User: An aspartate on the target, an odorant-binding protein from Endopterygota, meets both helices of this minibinder. How does the site respond to substitutions?

Target: MNTSIIFFLLELFIFIKADDDCIKKEKLKCTGRPYFNVTLMAYYADYSSDISSDYLDMKDNKLSNLQDYIDGRANYVTAAMDIIPSLPYGSSICIPELNKHYRRQIKIQVRDYSVDLKGQGFKVVDICVRSEGDSYDKAVNRLVTIYI

Starting binder: MSERDDDESSSRIKGGLRPMSRKRAFMMHALQNGPRYLALAEGASPEEIAEIEAEFEREFEEFVARMDALYAEA

Folding the sequences together gives this model.
């Protein structure tokens, strides 16, 4: 971080730019209304906590993380977003950059909220991952397009 | 009636994500503002780059302070 902020930013956005070719449209296709330049980030549960919101979603249901979905233990990945009236609890979203990276449809449902998302609208989506370590993966820390 | 139910459900949303870590705040700040700082840095002198980086860090600390304030209100 102290080496050079501009260099860090260059590397961060080169990764995003390089992510682009060769996907079969039908297999990885997202449909619906696109929202461009959305910040994708990740979060994770703390199952050791006494506070239920640290390991449950906004309606006290189980958090489903990306690794469990990929491994077939979960049917969707939990996402957190700002409260948006047109996007109720359980709404599906589709992220083509994420589908391309994992070479499959990543089924994502908006089921969570956090105070740090307040006021962001469609500008930020936070997806649940397995651990803090997984939350720093470049594939889940980048600009994406979301389809709703 | 359903609007009142929705309002009561909304009042229970406070059990969301954990408070933002500094690493997460830095990444969010970088993703949201990075393209602007990269555009400013194009053709910039070393002195101008140092100023751009200082501004990035200042805005980052302001962002952290705003997020801390939001969590304190919640």
């Amino acid at each position: 971080m102290n080496t050079s902020i501009i260099f860090f930013l260059l590397e961060l956005f080169i990764f995003i730019k390089a992510d682009d070719d060769c996907i079969k449209k039908e297999k990885l296709k997202c449909t619906g209304r696109p929202y461009f330049n959305v910040t994708l980030m990740a979060y994770y549960a703390d199952y050791s906590s006494d506070i239920s919101s640290d390991y449950l979603d906004m309606k006290d249901n189980k958090l489903s993380n990306l690794q469990d979905y990929i491994d077939g233990r979960a049917n969707y990945v939990t996402a957190a977003m700002d409260i948006i009236p047109s996007l109720p609890y359980g709404s599906s979203i589709c992220i083509p950059e994420l589908n391309k990276h994992y070479r499959r449809q990543i089924k994502i449902q908006v089921r969570d909220y956090s105070v740090d998302l307040k006021g962001q609208g469609f500008k930020v989506v936070d997806i649940c991952v397995r651990s803090e370590g997984d939350s720093y993966d470049k594939a889940v820390n980048r600009l994406v397009t979301i389809y709703i | 009636m359903s609007e009142r139910d929705d309002d009561e459900s909304s009042s229970r949303i406070k059990g969301g994500l954990r408070p933002m870590s500094r690493k997460r705040a830095f990444m969010m700040h970088a993703l949201q503002n990075g393209p602007r700082y990269l555009a400013l840095a194009e053709g910039a002198s070393p002195e101008e780059i140092a100023e751009i980086e200082a501004e990035f860090e200042r805005e980052f600390e302001e962002f952290v302070a705003r997020m801390d304030a939001l969590y304190a209100e919640a």

Expert: That is target D116. The binder's first helix also crosses target M41 and a hydrophobic stretch from I5 to F13. All structures and effects here are computational predictions, evaluated at the interface, and none is measured. Each step is compared with the template, the best design so far.

User: The first step is A30F with L31Q. Binder A30 grazes target F8, L9, L12 and F13, while L31 rests against L12, T39, N141 and R142. What happens?

Expert: Predicted affinity decreases sharply, and no reliable pose emerges. The ring may crowd a tight spot, or glutamine may suit the leucine's niche poorly.

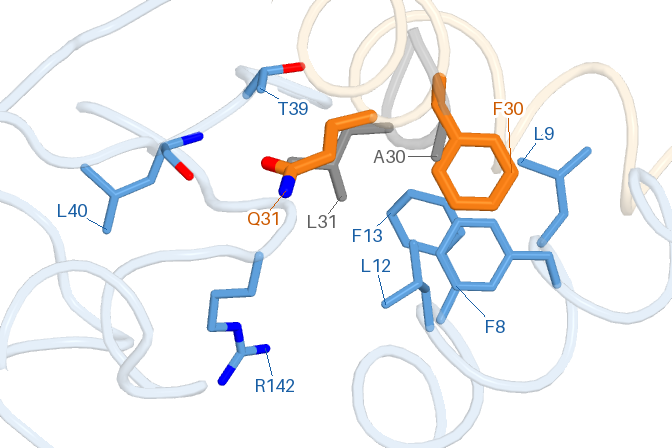
L31Q and A30F near target L12, F13 and T39, with old side chains gray, new ones orange and target residues blue. Only one of the repeated predictions is pictured each time, with dashes for its possible hydrogen bonds; only those that persist from model to model count as bonds in the text.

User: And L38P with F56M? L38 contacts target L9, L10 and F13; F56 contacts I5 and L9.

Expert: Predicted affinity decreases, with the placement uncertain. Proline could disrupt the first helix, and methionine gives up an aromatic surface.

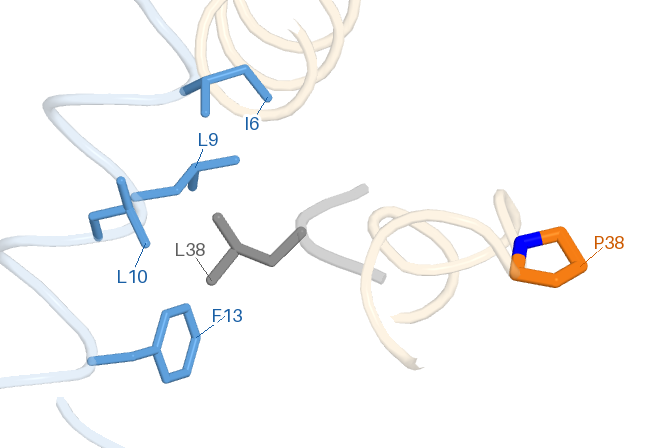
L38P laid onto the template's pose, near target L9, L10 and F13.

User: What about I13H, Y37F and E57R? I13 touches target M58 and Y113, Y37 brushes I6 and L9, and E57 meets I5.

Expert: Predicted affinity holds about steady. Histidine only skims Y113, while F37 and R57 keep the old contacts. Binder I49 gains target I6, but R18 loses target D46 and K23 loses Y136. The template stays.

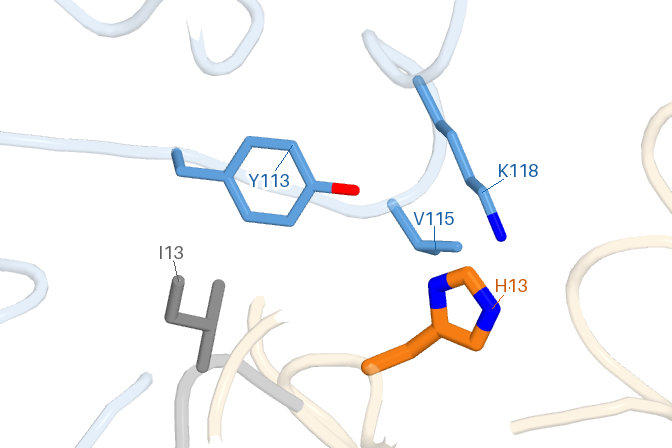
I13H near target Y113, V115 and K118, with the old binder laid onto the new pose.

User: Next are K23Y, L31E and F56M. K23 lies against target Y136, L31 in its niche by L12, and F56 against I5 and L9.

Expert: There is a large decrease in predicted affinity and no dependable pose. Burying a charge at 31 is a plausible cost, though the other substitutions may contribute.

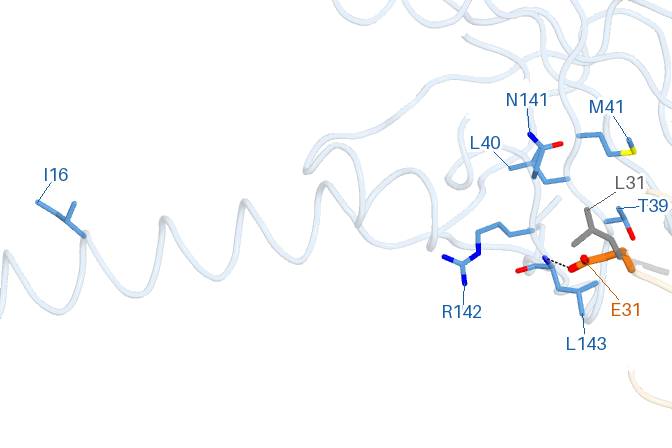
L31E near target T39, M41, N141 and R142.

User: How about R24F, A41M and Y71E? R24 touches target M41, hydrogen-bonds to the A42 backbone and forms salt bridges with D116 and D126. Binder A41 meets target I6; Y71 bonds to S114 and covers V115 and D116.

Expert: Predicted affinity decreases steeply, leaving the pose unresolved. Phenylalanine cannot make arginine's polar bonds, and glutamate at 71 may repel D116.

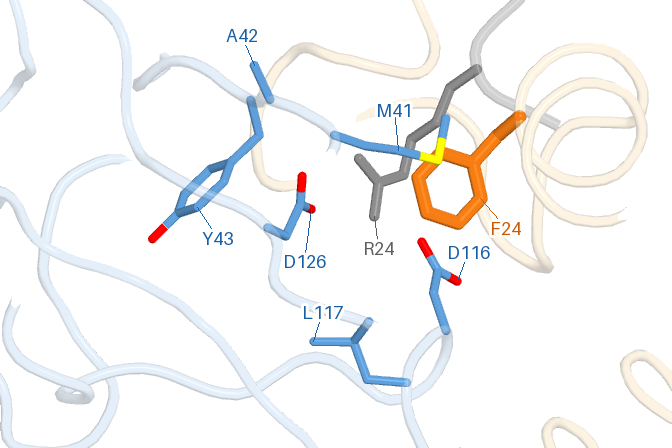
R24F near target M41, A42, D116 and D126.

User: Suppose R24L comes with F26M and E53M. Besides R24's network, F26 touches target F8, and E53 bonds to S4 and the backbone of I5 and I6.

Expert: Again predicted affinity decreases greatly, without a trustworthy pose. Hydrogen-bonding side chains vanish at two separate patches, and either loss could matter.

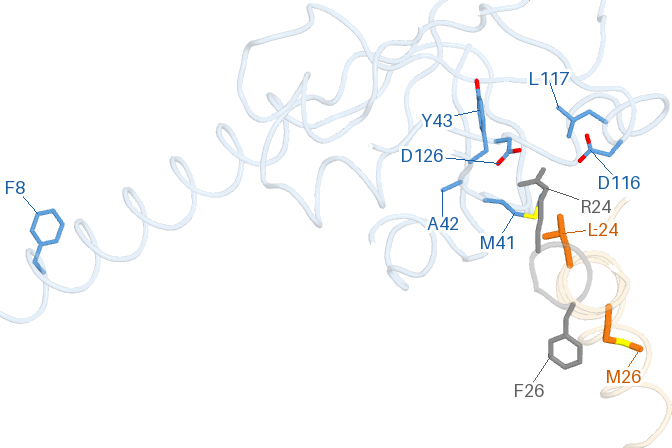
R24L and F26M near target F8, M41, D116 and D126.

User: And R18Y with R24M? R18 pairs with target D46 and D54, as R24 does with D116 and D126.

Expert: Predicted affinity decreases, and the binder has no settled position. Methionine approaches arginine's length but lacks its charge, which this acidic patch probably favors.

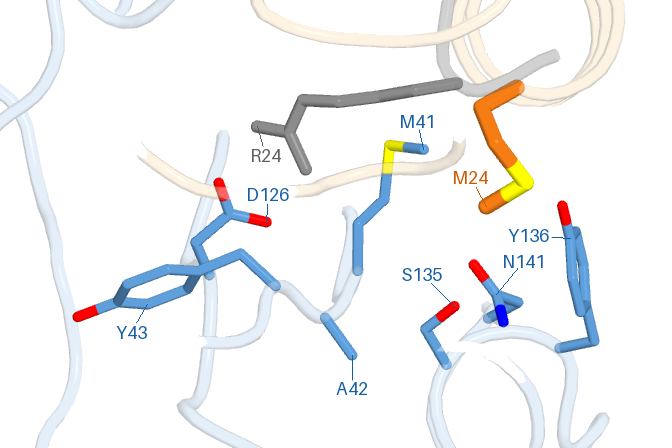
R24M near target M41, A42 and D126.

User: What of L17Y, A30I and Y37R? All three old residues make light contact: L17 with target D116, A30 with the F8 to F13 stretch, Y37 with I6 and L9.

Expert: The decrease in predicted affinity is large, with no credible pose. Light contact need not mean spare room, and isoleucine may be too bulky at 30.

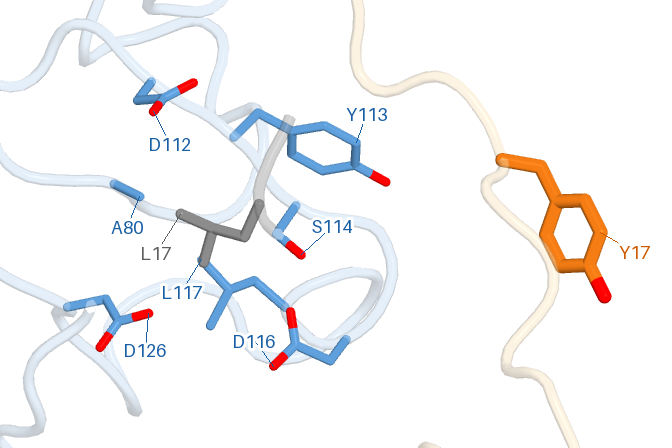
L17Y laid onto the template's pose, near target Y113, S114 and D116.

User: Then G34A, P35L and F56L? G34 skims target L9 and F13, P35 rests on F13, and F56 on I5 and L9.

Expert: Predicted affinity decreases markedly, and the pose is in doubt. All three remain nonpolar, so shape may matter along this target helix.

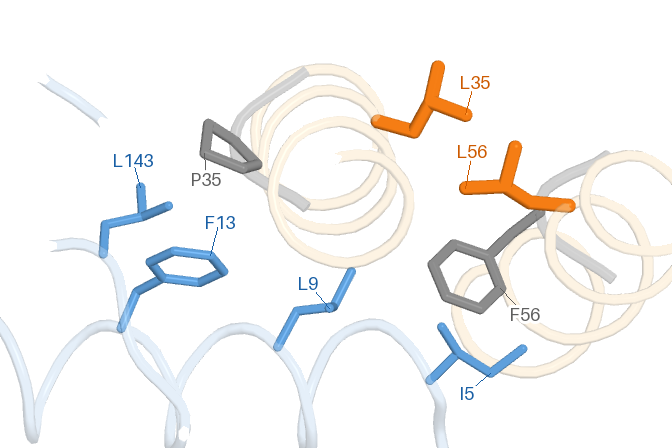
F56L and P35L laid onto the template's pose, near target I5, L9 and F13.

User: What if R18Y and P35L go together, replacing the partners of target D46 and D54 and of F13?

Expert: A large decrease in predicted affinity follows, again without a reliable pose. Proline's compact ring may fit F13 better, but R18Y is not ruled out.

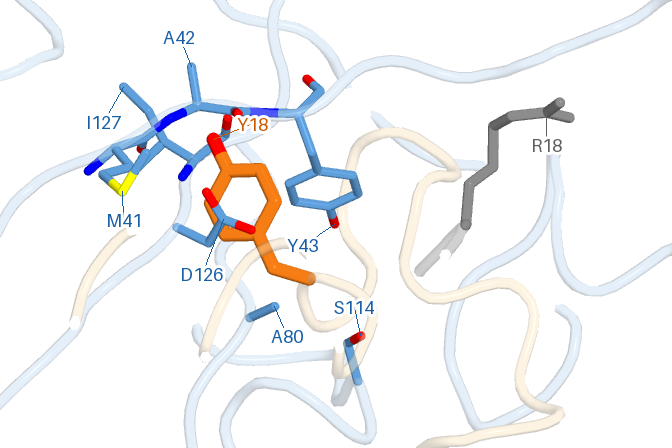
R18Y laid onto the template's pose, near target Y43, S114 and D126.

User: And I13L with R18E? I13 touches target M58 and Y113, and R18 has those salt bridges.

Expert: Predicted affinity is essentially unchanged, so the template stays. Leucine meets target Y44, glutamate finds no lasting partner, and binder R24 loses its bond to A42. R18's salt bridges appear dispensable, which points toward the accompanying substitutions in the R18Y steps.

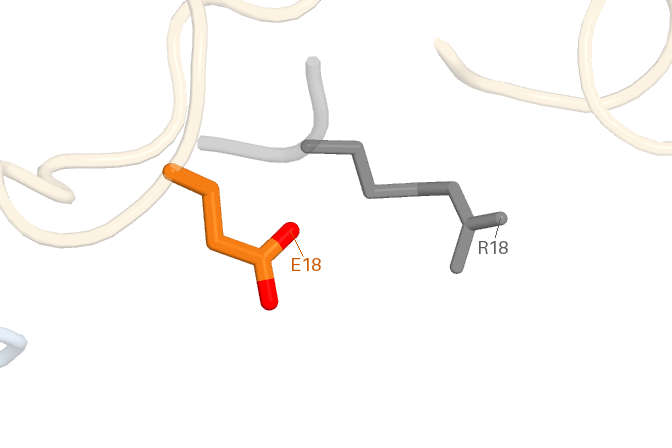
R18E with the old binder laid onto the new pose and no target residue close enough to draw.

User: How do G15T and L31F fare? G15 brushes target S53, and L31 sits among L12, T39, N141 and R142.

Expert: Predicted affinity decreases. Threonine still brushes S53, while F31 trades target L12 for L143. The pose shifts, separating binder M27 from target M41 and R18 from D46. The ring may be too large for the niche.

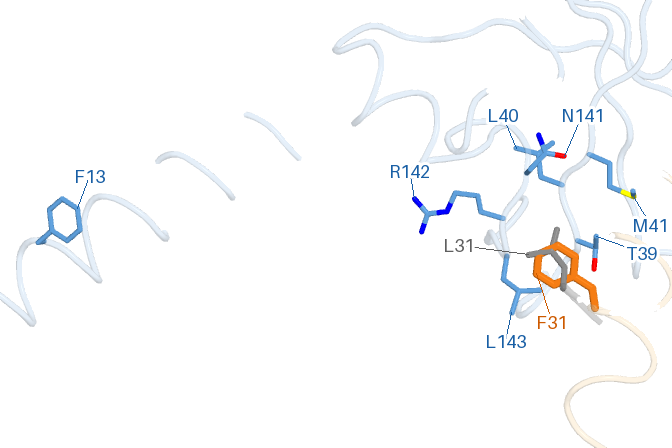
L31F near target T39, N141, R142 and L143.

User: And L31F in that niche alongside L38K, where leucine touches target L9, L10 and F13?

Expert: This time predicted affinity decreases sharply, and no pose is convincing. Lysine's charge on a hydrophobic surface probably adds to any strain at 31.

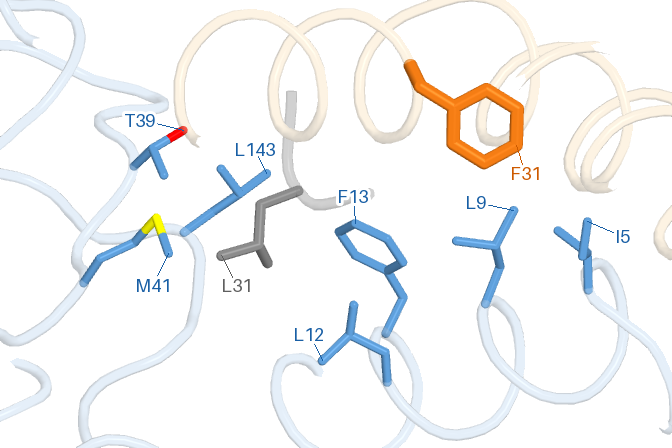
L31F laid onto the template's pose, near target L12, F13 and T39.

User: Next, G16S and M27W. G16 grazes target S53; M27 contacts L12, M41 and N141.

Expert: Predicted affinity decreases, with the placement unclear. Tryptophan may overfill the space by target M41, or the loop may need glycine's flexibility.

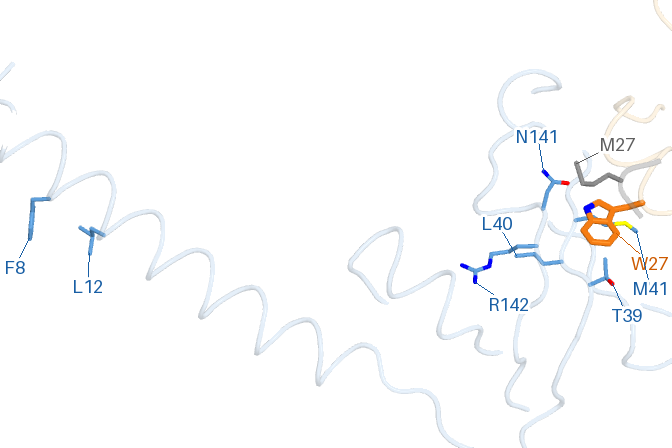
M27W near target L12, M41 and N141.

User: What about E8S, I13S and M28R? E8 has no lasting contact, I13 touches target M58 and Y113, and M28 touches M41.

Expert: Predicted affinity increases greatly, and all three enter the template. R28 keeps target M41 and adds a salt bridge and a backbone hydrogen bond with D116. S8 stays free, S13 skims target D54, and binder R18 stops leaning on D46. Arginine's nonpolar stem and charged tip likely explain the gain, though it is not tested alone.

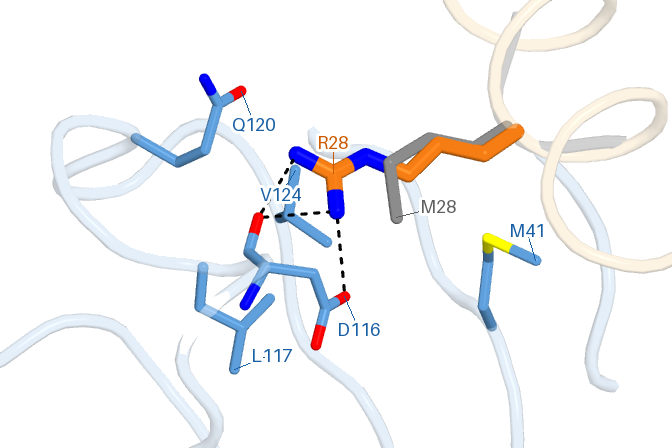
M28R near target M41, D116 and V124.

User: On that template, what do K23R, A30R and A41V do? K23 meets target Y136, A30 grazes the F8 to F13 stretch, and A41 meets I6.

Expert: Predicted affinity decreases substantially, and the pose cannot be trusted. As with phenylalanine and isoleucine, a larger residue at 30 accompanies a loss, suggesting little room there.

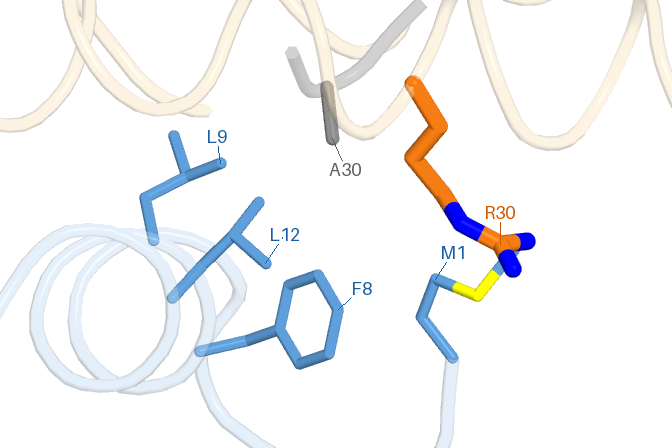
A30R laid onto the template's pose, near target F8, L9 and L12.

User: And M27I with H29F? M27 now touches target M41 and N141, and H29 has no stable partner.

Expert: Predicted affinity increases, so both are carried forward. I27 keeps those contacts and adds target Y136, while F29 remains off the interface. Binder R28 gains target V124, and L38 loses F13. Compact, branched isoleucine may fit more snugly, although F29 could help indirectly.

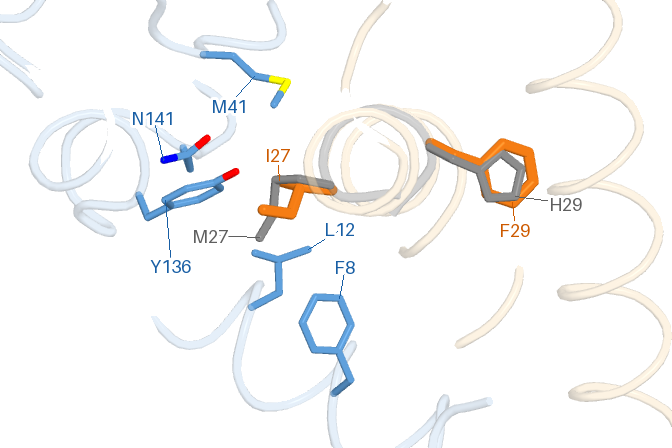
M27I and H29F near target M41, Y136 and N141.

User: What about G15S, P35E and L70R? G15 brushes target S53 and D112, P35 rests on F13, and L70 on V115.

Expert: Predicted affinity decreases steeply. S15 loses contact, E35 still touches F13, and R70 leaves V115 to bond with the target K118 backbone. Binder R28 gains a salt bridge to D126 but loses its D116 backbone bond, and L31 loses F13. Placing charges at two nonpolar contacts probably costs more than the new bonds return.

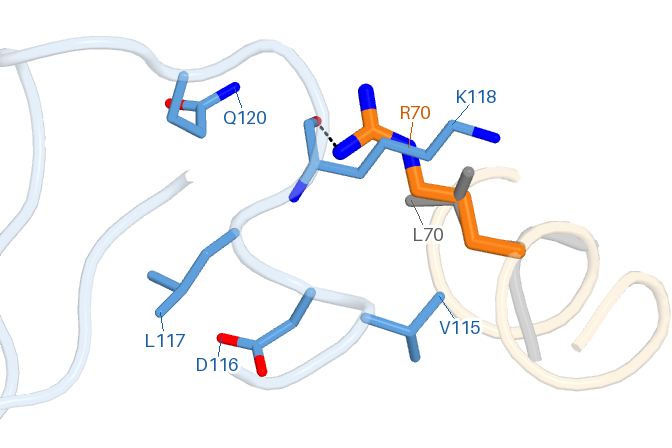
L70R near target V115, D116 and K118.

User: Which design is best overall?

Expert: The one carrying E8S, I13S, M27I, M28R and H29F. Its modelled interface is confident, and its predicted affinity is far above that of the start.

Final binder: MSERDDDSSSSRSKGGLRPMSRKRAFIRFALQNGPRYLALAEGASPEEIAEIEAEFEREFEEFVARMDALYAEA

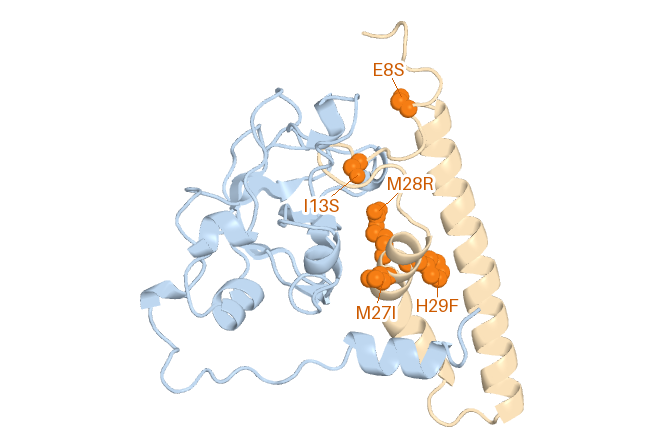
The whole final complex, with the target pale blue, the binder pale orange and side chains that differ from the start as orange spheres.

User: So what does this target want from a binder?

Expert: The predictions favor arginines at binder 24 and 28, both lying against target M41, with R24 bonding to the A42 backbone and R28 pairing with D116. They favor medium-sized hydrophobic residues at 27 and 31, by target M41 and N141. Binder F26, P35, L38 and F56 cover the target's I5 to F13 stretch, E53 bonds to the backbone at its start, and L70 and Y71 cover V115. Loop positions 13 and 18 appear tolerant.

They disfavor bulk at 30, large rings at 27 or 31, nonpolar replacements at 24, and charges at 31, 35, 38 or 70. Because every step combines substitutions, each of these preferences remains an inference.